# Nanobody mutations at a helical site on a pectinesterase inhibitor domain

A surface that mixes acidic side chains, small polar groups and a few hydrocarbon patches poses an awkward chemical problem. Water already suits much of it, so a binder has to make up for the hydration it displaces while fitting the ridges and grooves of the helices. The site considered here belongs to a pectinesterase inhibitor domain-containing protein from Apioideae, and the binder is a nanobody (VHH). All structures and binding effects described here are computed, and none has been measured.

Target sequence: MASNMYQHLARVWLVMAMIGLFASATEAFGNNRFCKTSDYKQICNLMVKDANNWHDATRNAIQSSIDVAVTLQKMTPTLDKALGRLPGNSKDSTTSTCKETFDNTVDDLKQCLKFLDNNDTASLNIHLSAATSVTDCQDAFQESGAELPPRVAKITEELSKYVSNCLAVSEQT

Starting nanobody: DVQLVESGGGLVQPGGSLRLSCAASESSIVRRVMAWYRQGPGEQRELVAVITPDGRTYYADSVKGRFTISRDNAKNMVYLLMSNLRPEDTAVYYCNRVGRKPWGQGTQVTVSS

Structure prediction before any mutation:
Amino acid sequence: MASNMYQHLARVWLVMAMIGLFASATEAFGNNRFCKTSDYKQICNLMVKDANNWHDATRNAIQSSIDVAVTLQKMTPTLDKALGRLPGNSKDSTTSTCKETFDNTVDDLKQCLKFLDNNDTASLNIHLSAATSVTDCQDAFQESGAELPPRVAKITEELSKYVSNCLAVSEQT
Amino acid sequence: DVQLVESGGGLVQPGGSLRLSCAASESSIVRRVMAWYRQGPGEQRELVAVITPDGRTYYADSVKGRFTISRDNAKNMVYLLMSNLRPEDTAVYYCNRVGRKPWGQGTQVTVSS
């Protein structure tokens, strides 16, 4: 027990030390200028990669978010097991909410690429703000009394951070 | 069954103002991104304004500076204040949680001299 805990803590400290060494200042660890207002700068920098202009940074952020959203969308069929004992109308309502939420998030993000290509910044921002509704599935599970599968919950939380970063990046026009 | 009821539409002259209301059940909108949409004659439904649970707002270019979306979570209400109305704003206006179906009846806004 103690040796396993020390080994785990040592790995955590090594990772944190490496992050801290290269991120001794906020700008140092997340220095892409399009991530300046992000609440999740480490994630933002991974999403925008090495983009050096607004269009590429925004496109990279949206595409990264689409990839996560599609992963989440593909997990929709696994939700039936998590709801299996609920009354039929509660199960149907929760399943419908989650499917609509994930499908609409994917569609909204894909449409945002089209708005970006057309230089339609207002449509881009309003539809990115719409995509922040990705948490509706988690809320529907809580209302039904069922627990959202942990992996779906984690990916949902990550996707909400990705969409927040898309907004932060797109607003740096 | 959707528990969102739109109201406040009517006939108004160009340059006029209207305030649309969207009444929801007590728990249905507090944590949700809410939006107003509109559908003009022969047109597709379009997203007009969005408000997040924490109160940030976003607008289509066609209405920016003229329309204001707001929410009152204590009353489960969403509002759309429309100012300086134009004939092209003529439409049925719908309130909904973003991306959700079914649609309510909507409320007709007609801007005509």

Residues are numbered sequentially along each chain, without an antibody numbering scheme. Each candidate is made from the best design so far, called the reference, and is compared with it.

## 1. Y58D

The first candidate carries Y58D in CDR2, and its predicted affinity is lower. In the starting design, the binder's Y58 lies against target residues N125, I126, S129 and L167. With aspartate there, the nanobody cannot be placed reliably, so there are no new contacts to read. A plausible explanation is that a short, charged group is a poor substitute for a ring beside isoleucine and leucine. The starting design remains the reference.

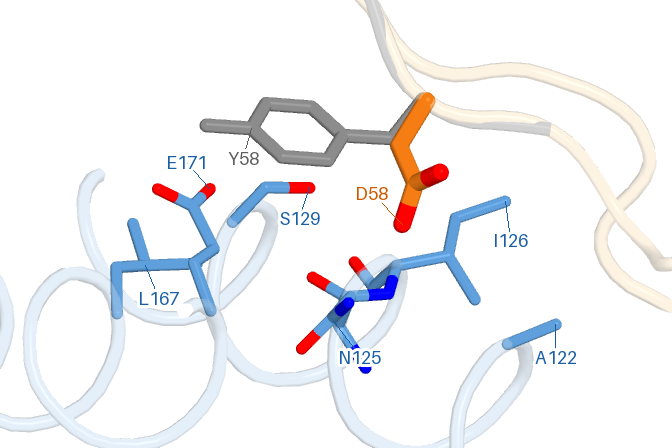
Y58D laid onto the earlier design's pose, with the old side chain in gray, the new one in orange and target residues including N125, I126, S129 and L167 in blue. The close-ups each come from a single predicted structure, whose polar contacts are dashed; only those that persist from model to model count as bonds in the text.

## 2. G99N

With G99N in CDR3, the modelled interface improves. Glycine offers only a backbone hydrogen bond to the target's N104. Asparagine keeps that bond, rests against N104 and adds a hydrogen bond to the target's D108. An amide can donate hydrogen bonds to a carboxylate, so the gain probably comes from reaching a partner that glycine leaves unused. G99N is carried forward.

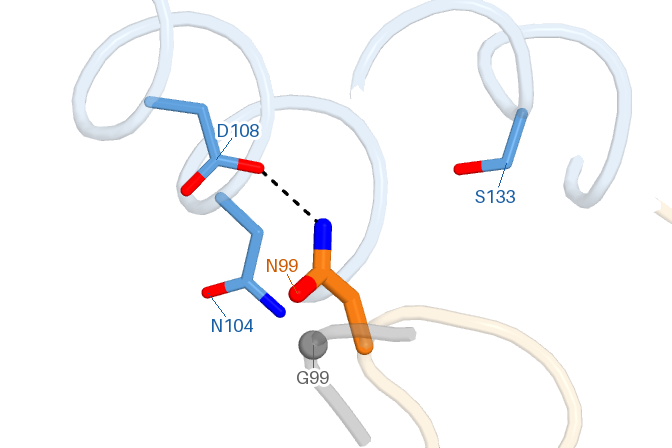
G99N with target residues N104, D108 and S133.

## 3. R56H

R56H, in CDR2, makes computed binding go down sharply. The binder's R56 only grazes the target's L167 in the reference, yet the histidine variant has no dependable placement on the target. So faint a contact does not explain so large a loss. Histidine is shorter than arginine and mostly neutral, so reach or charge may be involved. The mutation is dropped.

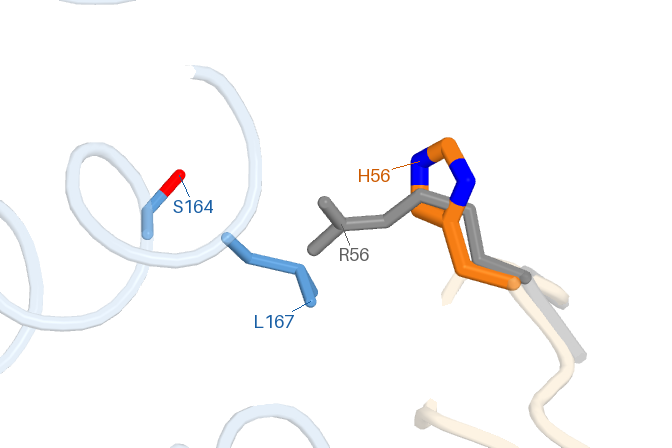
R56H laid onto the earlier design's pose, with target residues S164 and L167.

## 4. Y58D

Y58D returns, now alongside G99N, and predicted affinity is much lower. The reference tyrosine covers the target's I126, S129 and L167, while the aspartate variant again yields no trustworthy complex. The gain in CDR3 does not rescue it, which fits the idea that a carboxylate is costly against this partly nonpolar patch. The reference keeps its tyrosine.

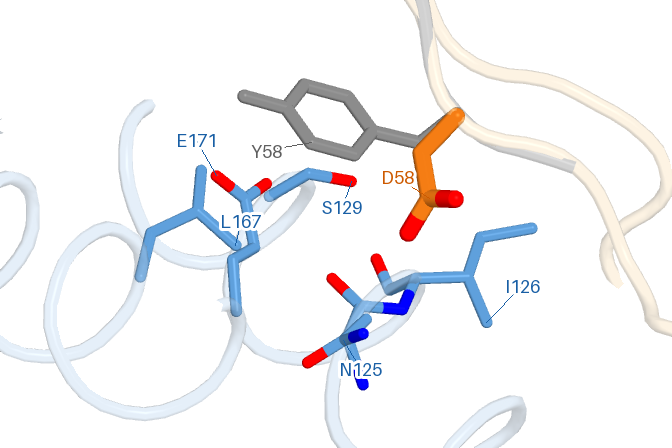
Y58D laid onto the pose of the G99N design, with target residues N125, I126, S129, L167 and E171.

## 5. N99Y

This candidate introduces N99Y, and the modelled interaction gets much stronger. Tyrosine preserves what asparagine does at the target's N104 and D108. It also lies against T105, D108, A130 and A131 of the target and forms a hydrogen bond to the backbone of A131. Next door, the binder's R100 gains a hydrogen bond to target T97 and loses its salt bridge to target D136.

The small alanines probably leave room for a ring, which can bridge the helical stretches while its hydroxyl meets polar partners. The N99Y design becomes the reference.

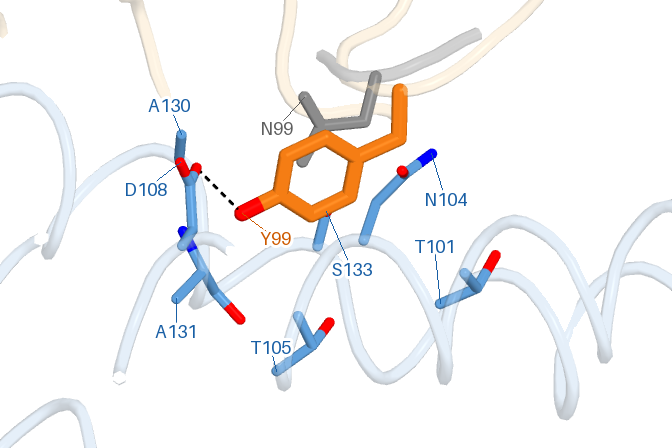
N99Y with target residues including N104, T105, D108, A130 and A131.

## 6. R31I

The CDR1 mutation R31I is predicted to be very harmful. The binder's R31 only brushes the target's D139 and Q142, and isoleucine makes no lasting contact. These contacts alone hardly account for the size of the effect. Removing a positive charge near an acidic surface may matter, as may putting a branched hydrocarbon in a polar setting. Arginine stays.

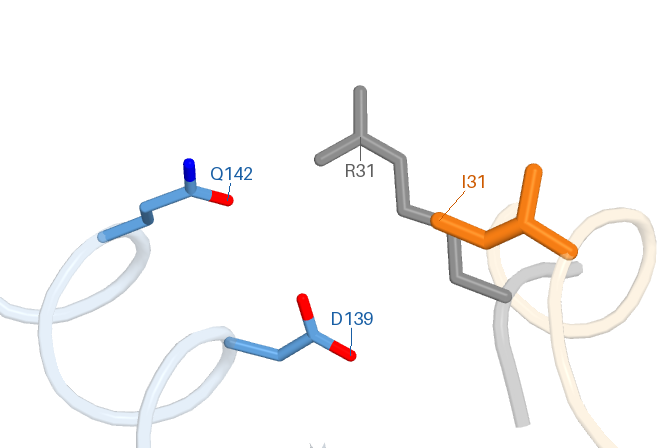
R31I with target residues D139 and Q142.

## 7. R31H

At the same position, R31H lowers predicted affinity. Histidine gives up arginine's glancing contact with the target's D139 and Q142 and finds no regular partner. The binder's R100 also loses its hydrogen bond to target T97. Histidine is polar but largely uncharged, so the result suggests that polarity alone cannot replace a positive charge here. The reference is unchanged.

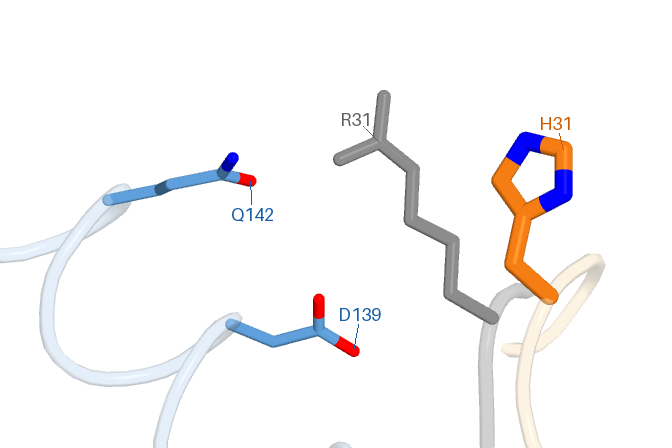
R31H with target residues D139 and Q142.

## 8. Y58P

With Y58P, computed binding goes up. Tyrosine contacts the target's I126, S129 and L167, whereas proline sits against N125, I126 and S129. The binder's R56 now settles against L167, so that target leucine stays covered.

Proline offers a compact nonpolar ring and restricts the backbone. Either property could help, as could the closer approach of R56, and this candidate does not separate them. It does show that the position needs no aromatic ring. Y58P joins Y99 in the reference.

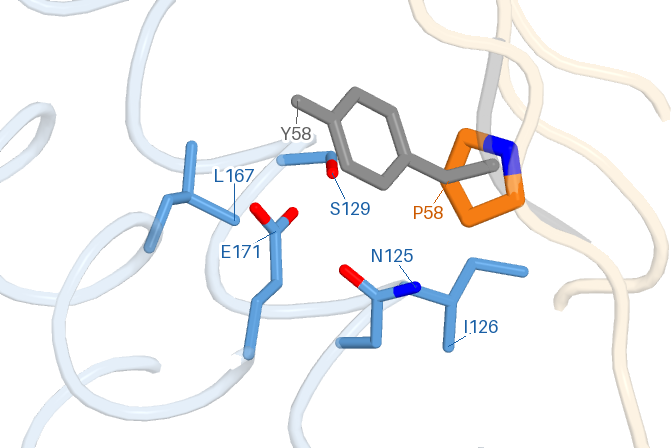
Y58P with target residues N125, I126, S129, L167 and E171.

## 9. P58N

P58N makes the modelled interface deteriorate severely. Asparagine touches the same target residues as proline, N125, I126 and S129, and even adds a hydrogen bond to S129. The binder's R32 also gains close contact with target D136. However, the binder's R56 loses both its contact with target L167 and a salt bridge it makes to target E171 in the reference.

The new hydrogen bond probably cannot repay the cost of disturbing R56 and partly burying an amide beside isoleucine. Proline is retained.

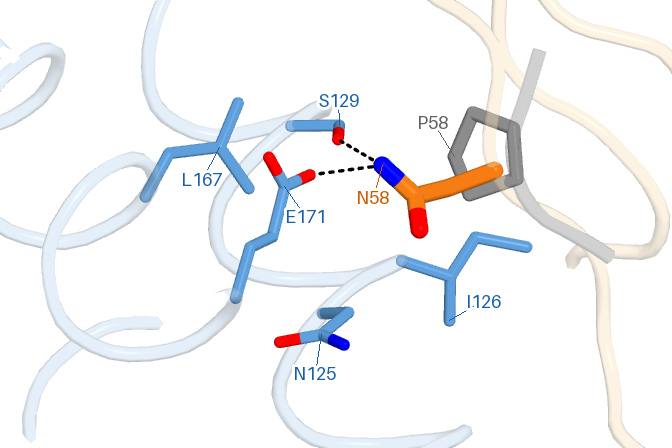
P58N with target residues N125, I126, S129, L167 and E171.

## 10. R56T

For R56T, predicted affinity is far lower. In the reference, the binder's arginine lies along the target's L167 and pairs with its E171. Threonine keeps no consistent hold on the target. Arginine combines a long hydrocarbon stem with a charged tip, which appears to suit a leucine and a glutamate side by side. The mutation is not kept.

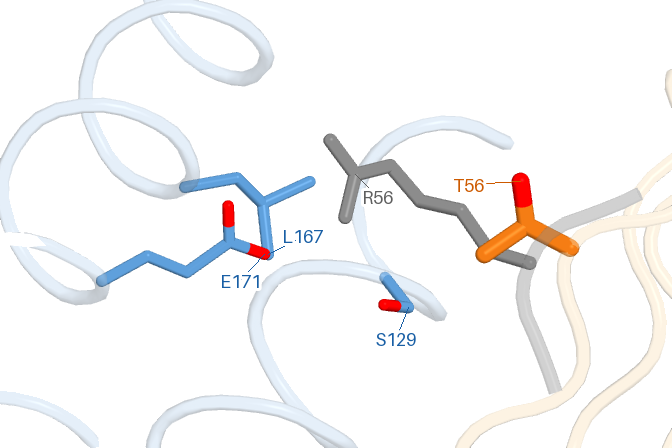
R56T with target residues S129, L167 and E171.

## 11. R31K

R31K is predicted to be harmless, with no clear gain. In the current reference, the binder's R31 forms a salt bridge with target D139, while lysine has no persistent contact. Isoleucine and histidine also lack such a contact, yet only lysine is tolerated. The likely requirement is therefore a positive charge near the acidic surface, more than one fixed ion pair. The reference keeps R31.

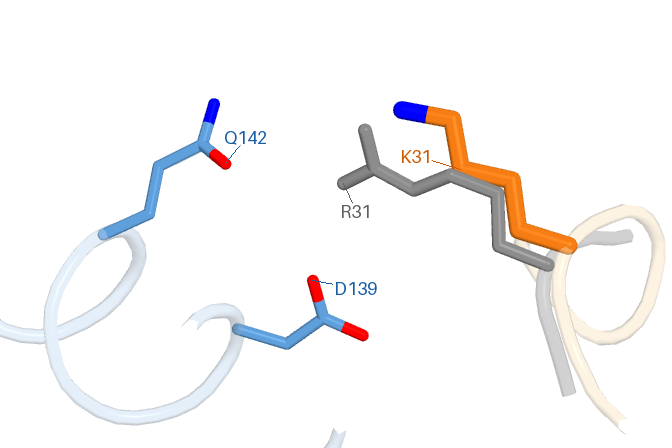
R31K with target residues D139 and Q142.

## 12. R32K

The neighbouring mutation R32K leaves computed binding about the same. The binder's R32 forms salt bridges with the target's D136, D139 and E143. Lysine holds on to the aspartates but loses E143. A positive group within this acidic cluster seems sufficient, and the link to E143 seems to add little. R32 remains in the reference.

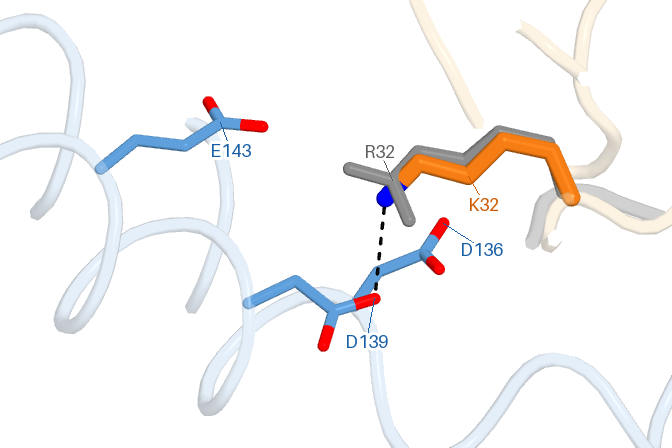
R32K with target residues D136, D139 and E143.

## 13. R100Q

With R100Q in CDR3, the modelled interaction is essentially unchanged. The binder's arginine touches and hydrogen-bonds to target T97 and pairs with target E100. Glutamine stays against T97 and hydrogen-bonds to target T101 instead, while the binder's K101 comes into contact with target E100. The new contacts plausibly offset the lost ones. The mutation is not carried forward.

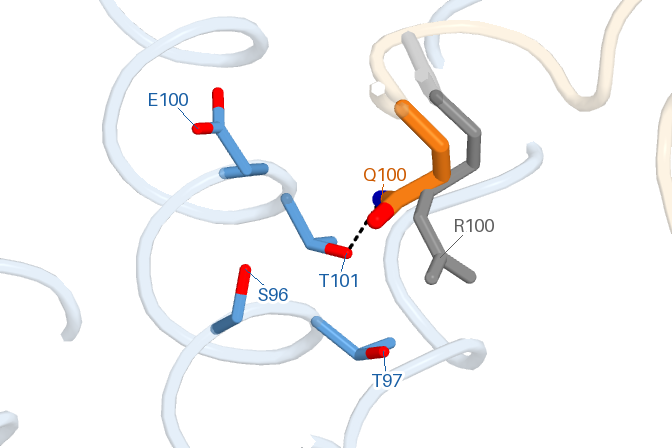
R100Q with target residues S96, T97, E100 and T101.

## 14. R56I

R56I makes the modelled interaction much weaker. Arginine's contacts with the target's L167 and E171 disappear, and isoleucine establishes nothing stable in their place. Hydrophobicity alone does not secure the leucine. Histidine, threonine and isoleucine all lack arginine's length and full charge, so one or both of these probably matter. The reference stands.

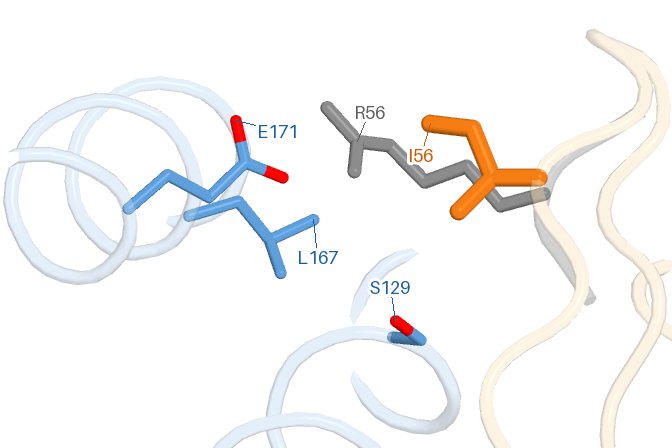
R56I with target residues S129, L167 and E171.

## 15. Y99N

Y99N puts asparagine back in CDR3, and computed binding goes down. Of tyrosine's contacts with the target's N104, T105, D108, A130 and A131, only the backbone hydrogen bond to N104 survives. The bond to D108 seen in candidate 2 does not return.

Elsewhere, binder V50 gains contact with target A130, and binder V98 with target S133. The binder's R100 trades target T97 and E100 for a hydrogen bond to target T101. These adjustments apparently cannot make up for the ring, and tyrosine is kept.

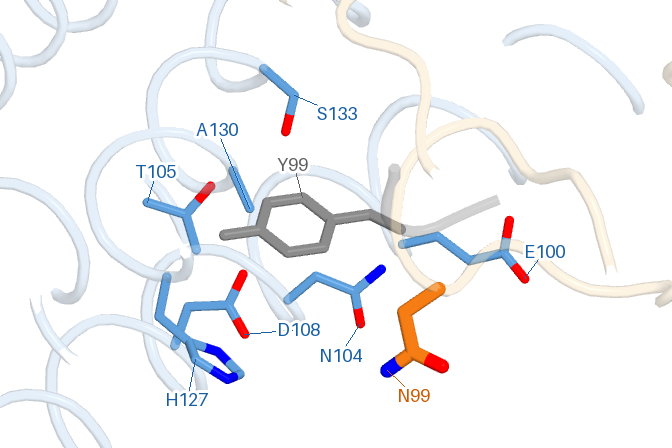
Y99N with target residues including N104, T105, D108 and A130.

## 16. V33P

With V33P in CDR1, the modelled interface deteriorates greatly. Valine fits against the target's T132 and S133, while proline reaches only S133. The losses spread: binder R32 gives up its salt bridge to target E143, and binder Y99 loses contact with target T105 and A130. Proline has no backbone NH and allows few conformations, so it may distort this segment and shift how the nanobody sits. Valine stays.

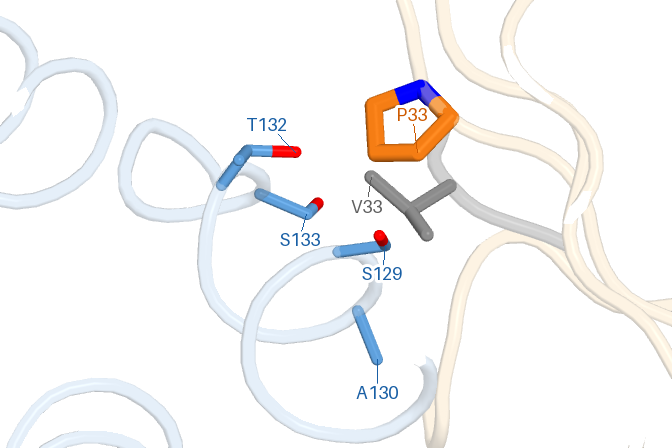
V33P with target residues S129, A130, T132 and S133.

## The final design

The best design is candidate 8, which differs from the start by Y58P and G99Y, the latter reached through asparagine. Its predicted affinity is much higher than that of the starting nanobody, and its interface is modelled with confidence.

Final nanobody: DVQLVESGGGLVQPGGSLRLSCAASESSIVRRVMAWYRQGPGEQRELVAVITPDGRTPYADSVKGRFTISRDNAKNMVYLLMSNLRPEDTAVYYCNRVYRKPWGQGTQVTVSS

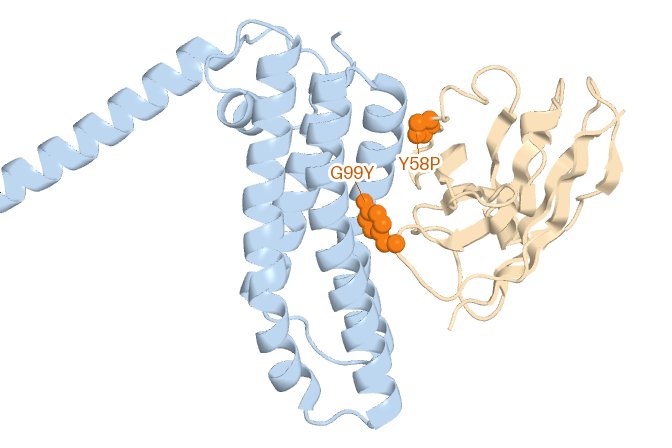
The whole final complex, with the target in pale blue, the binder in pale orange and the side chains that differ from the start, P58 and Y99, as orange spheres.

## What this target wants from a binder

The predictions favor a large aromatic side chain with a polar tip at binder position 99, where tyrosine spans the target's N104, T105, D108, A130 and A131. At position 58 they favor compact, nonpolar proline against target N125, I126 and S129. At position 33 they prefer valine to proline, against target T132 and S133. The binder's L47, V50 and V98 add nonpolar contact, although no candidate tests them.

Around this core, the predictions favor positive charge facing the target's acids. Position 56 does best with arginine, which reaches both L167 and E171. Positions 31 and 32 each accept arginine or lysine near the cluster of D136, D139 and E143, while position 100 tolerates neutral glutamine.

The changes to avoid, on these predictions, are aspartate or asparagine at binder position 58, shorter uncharged side chains at 31 or 56, a small residue at 99 and proline at 33.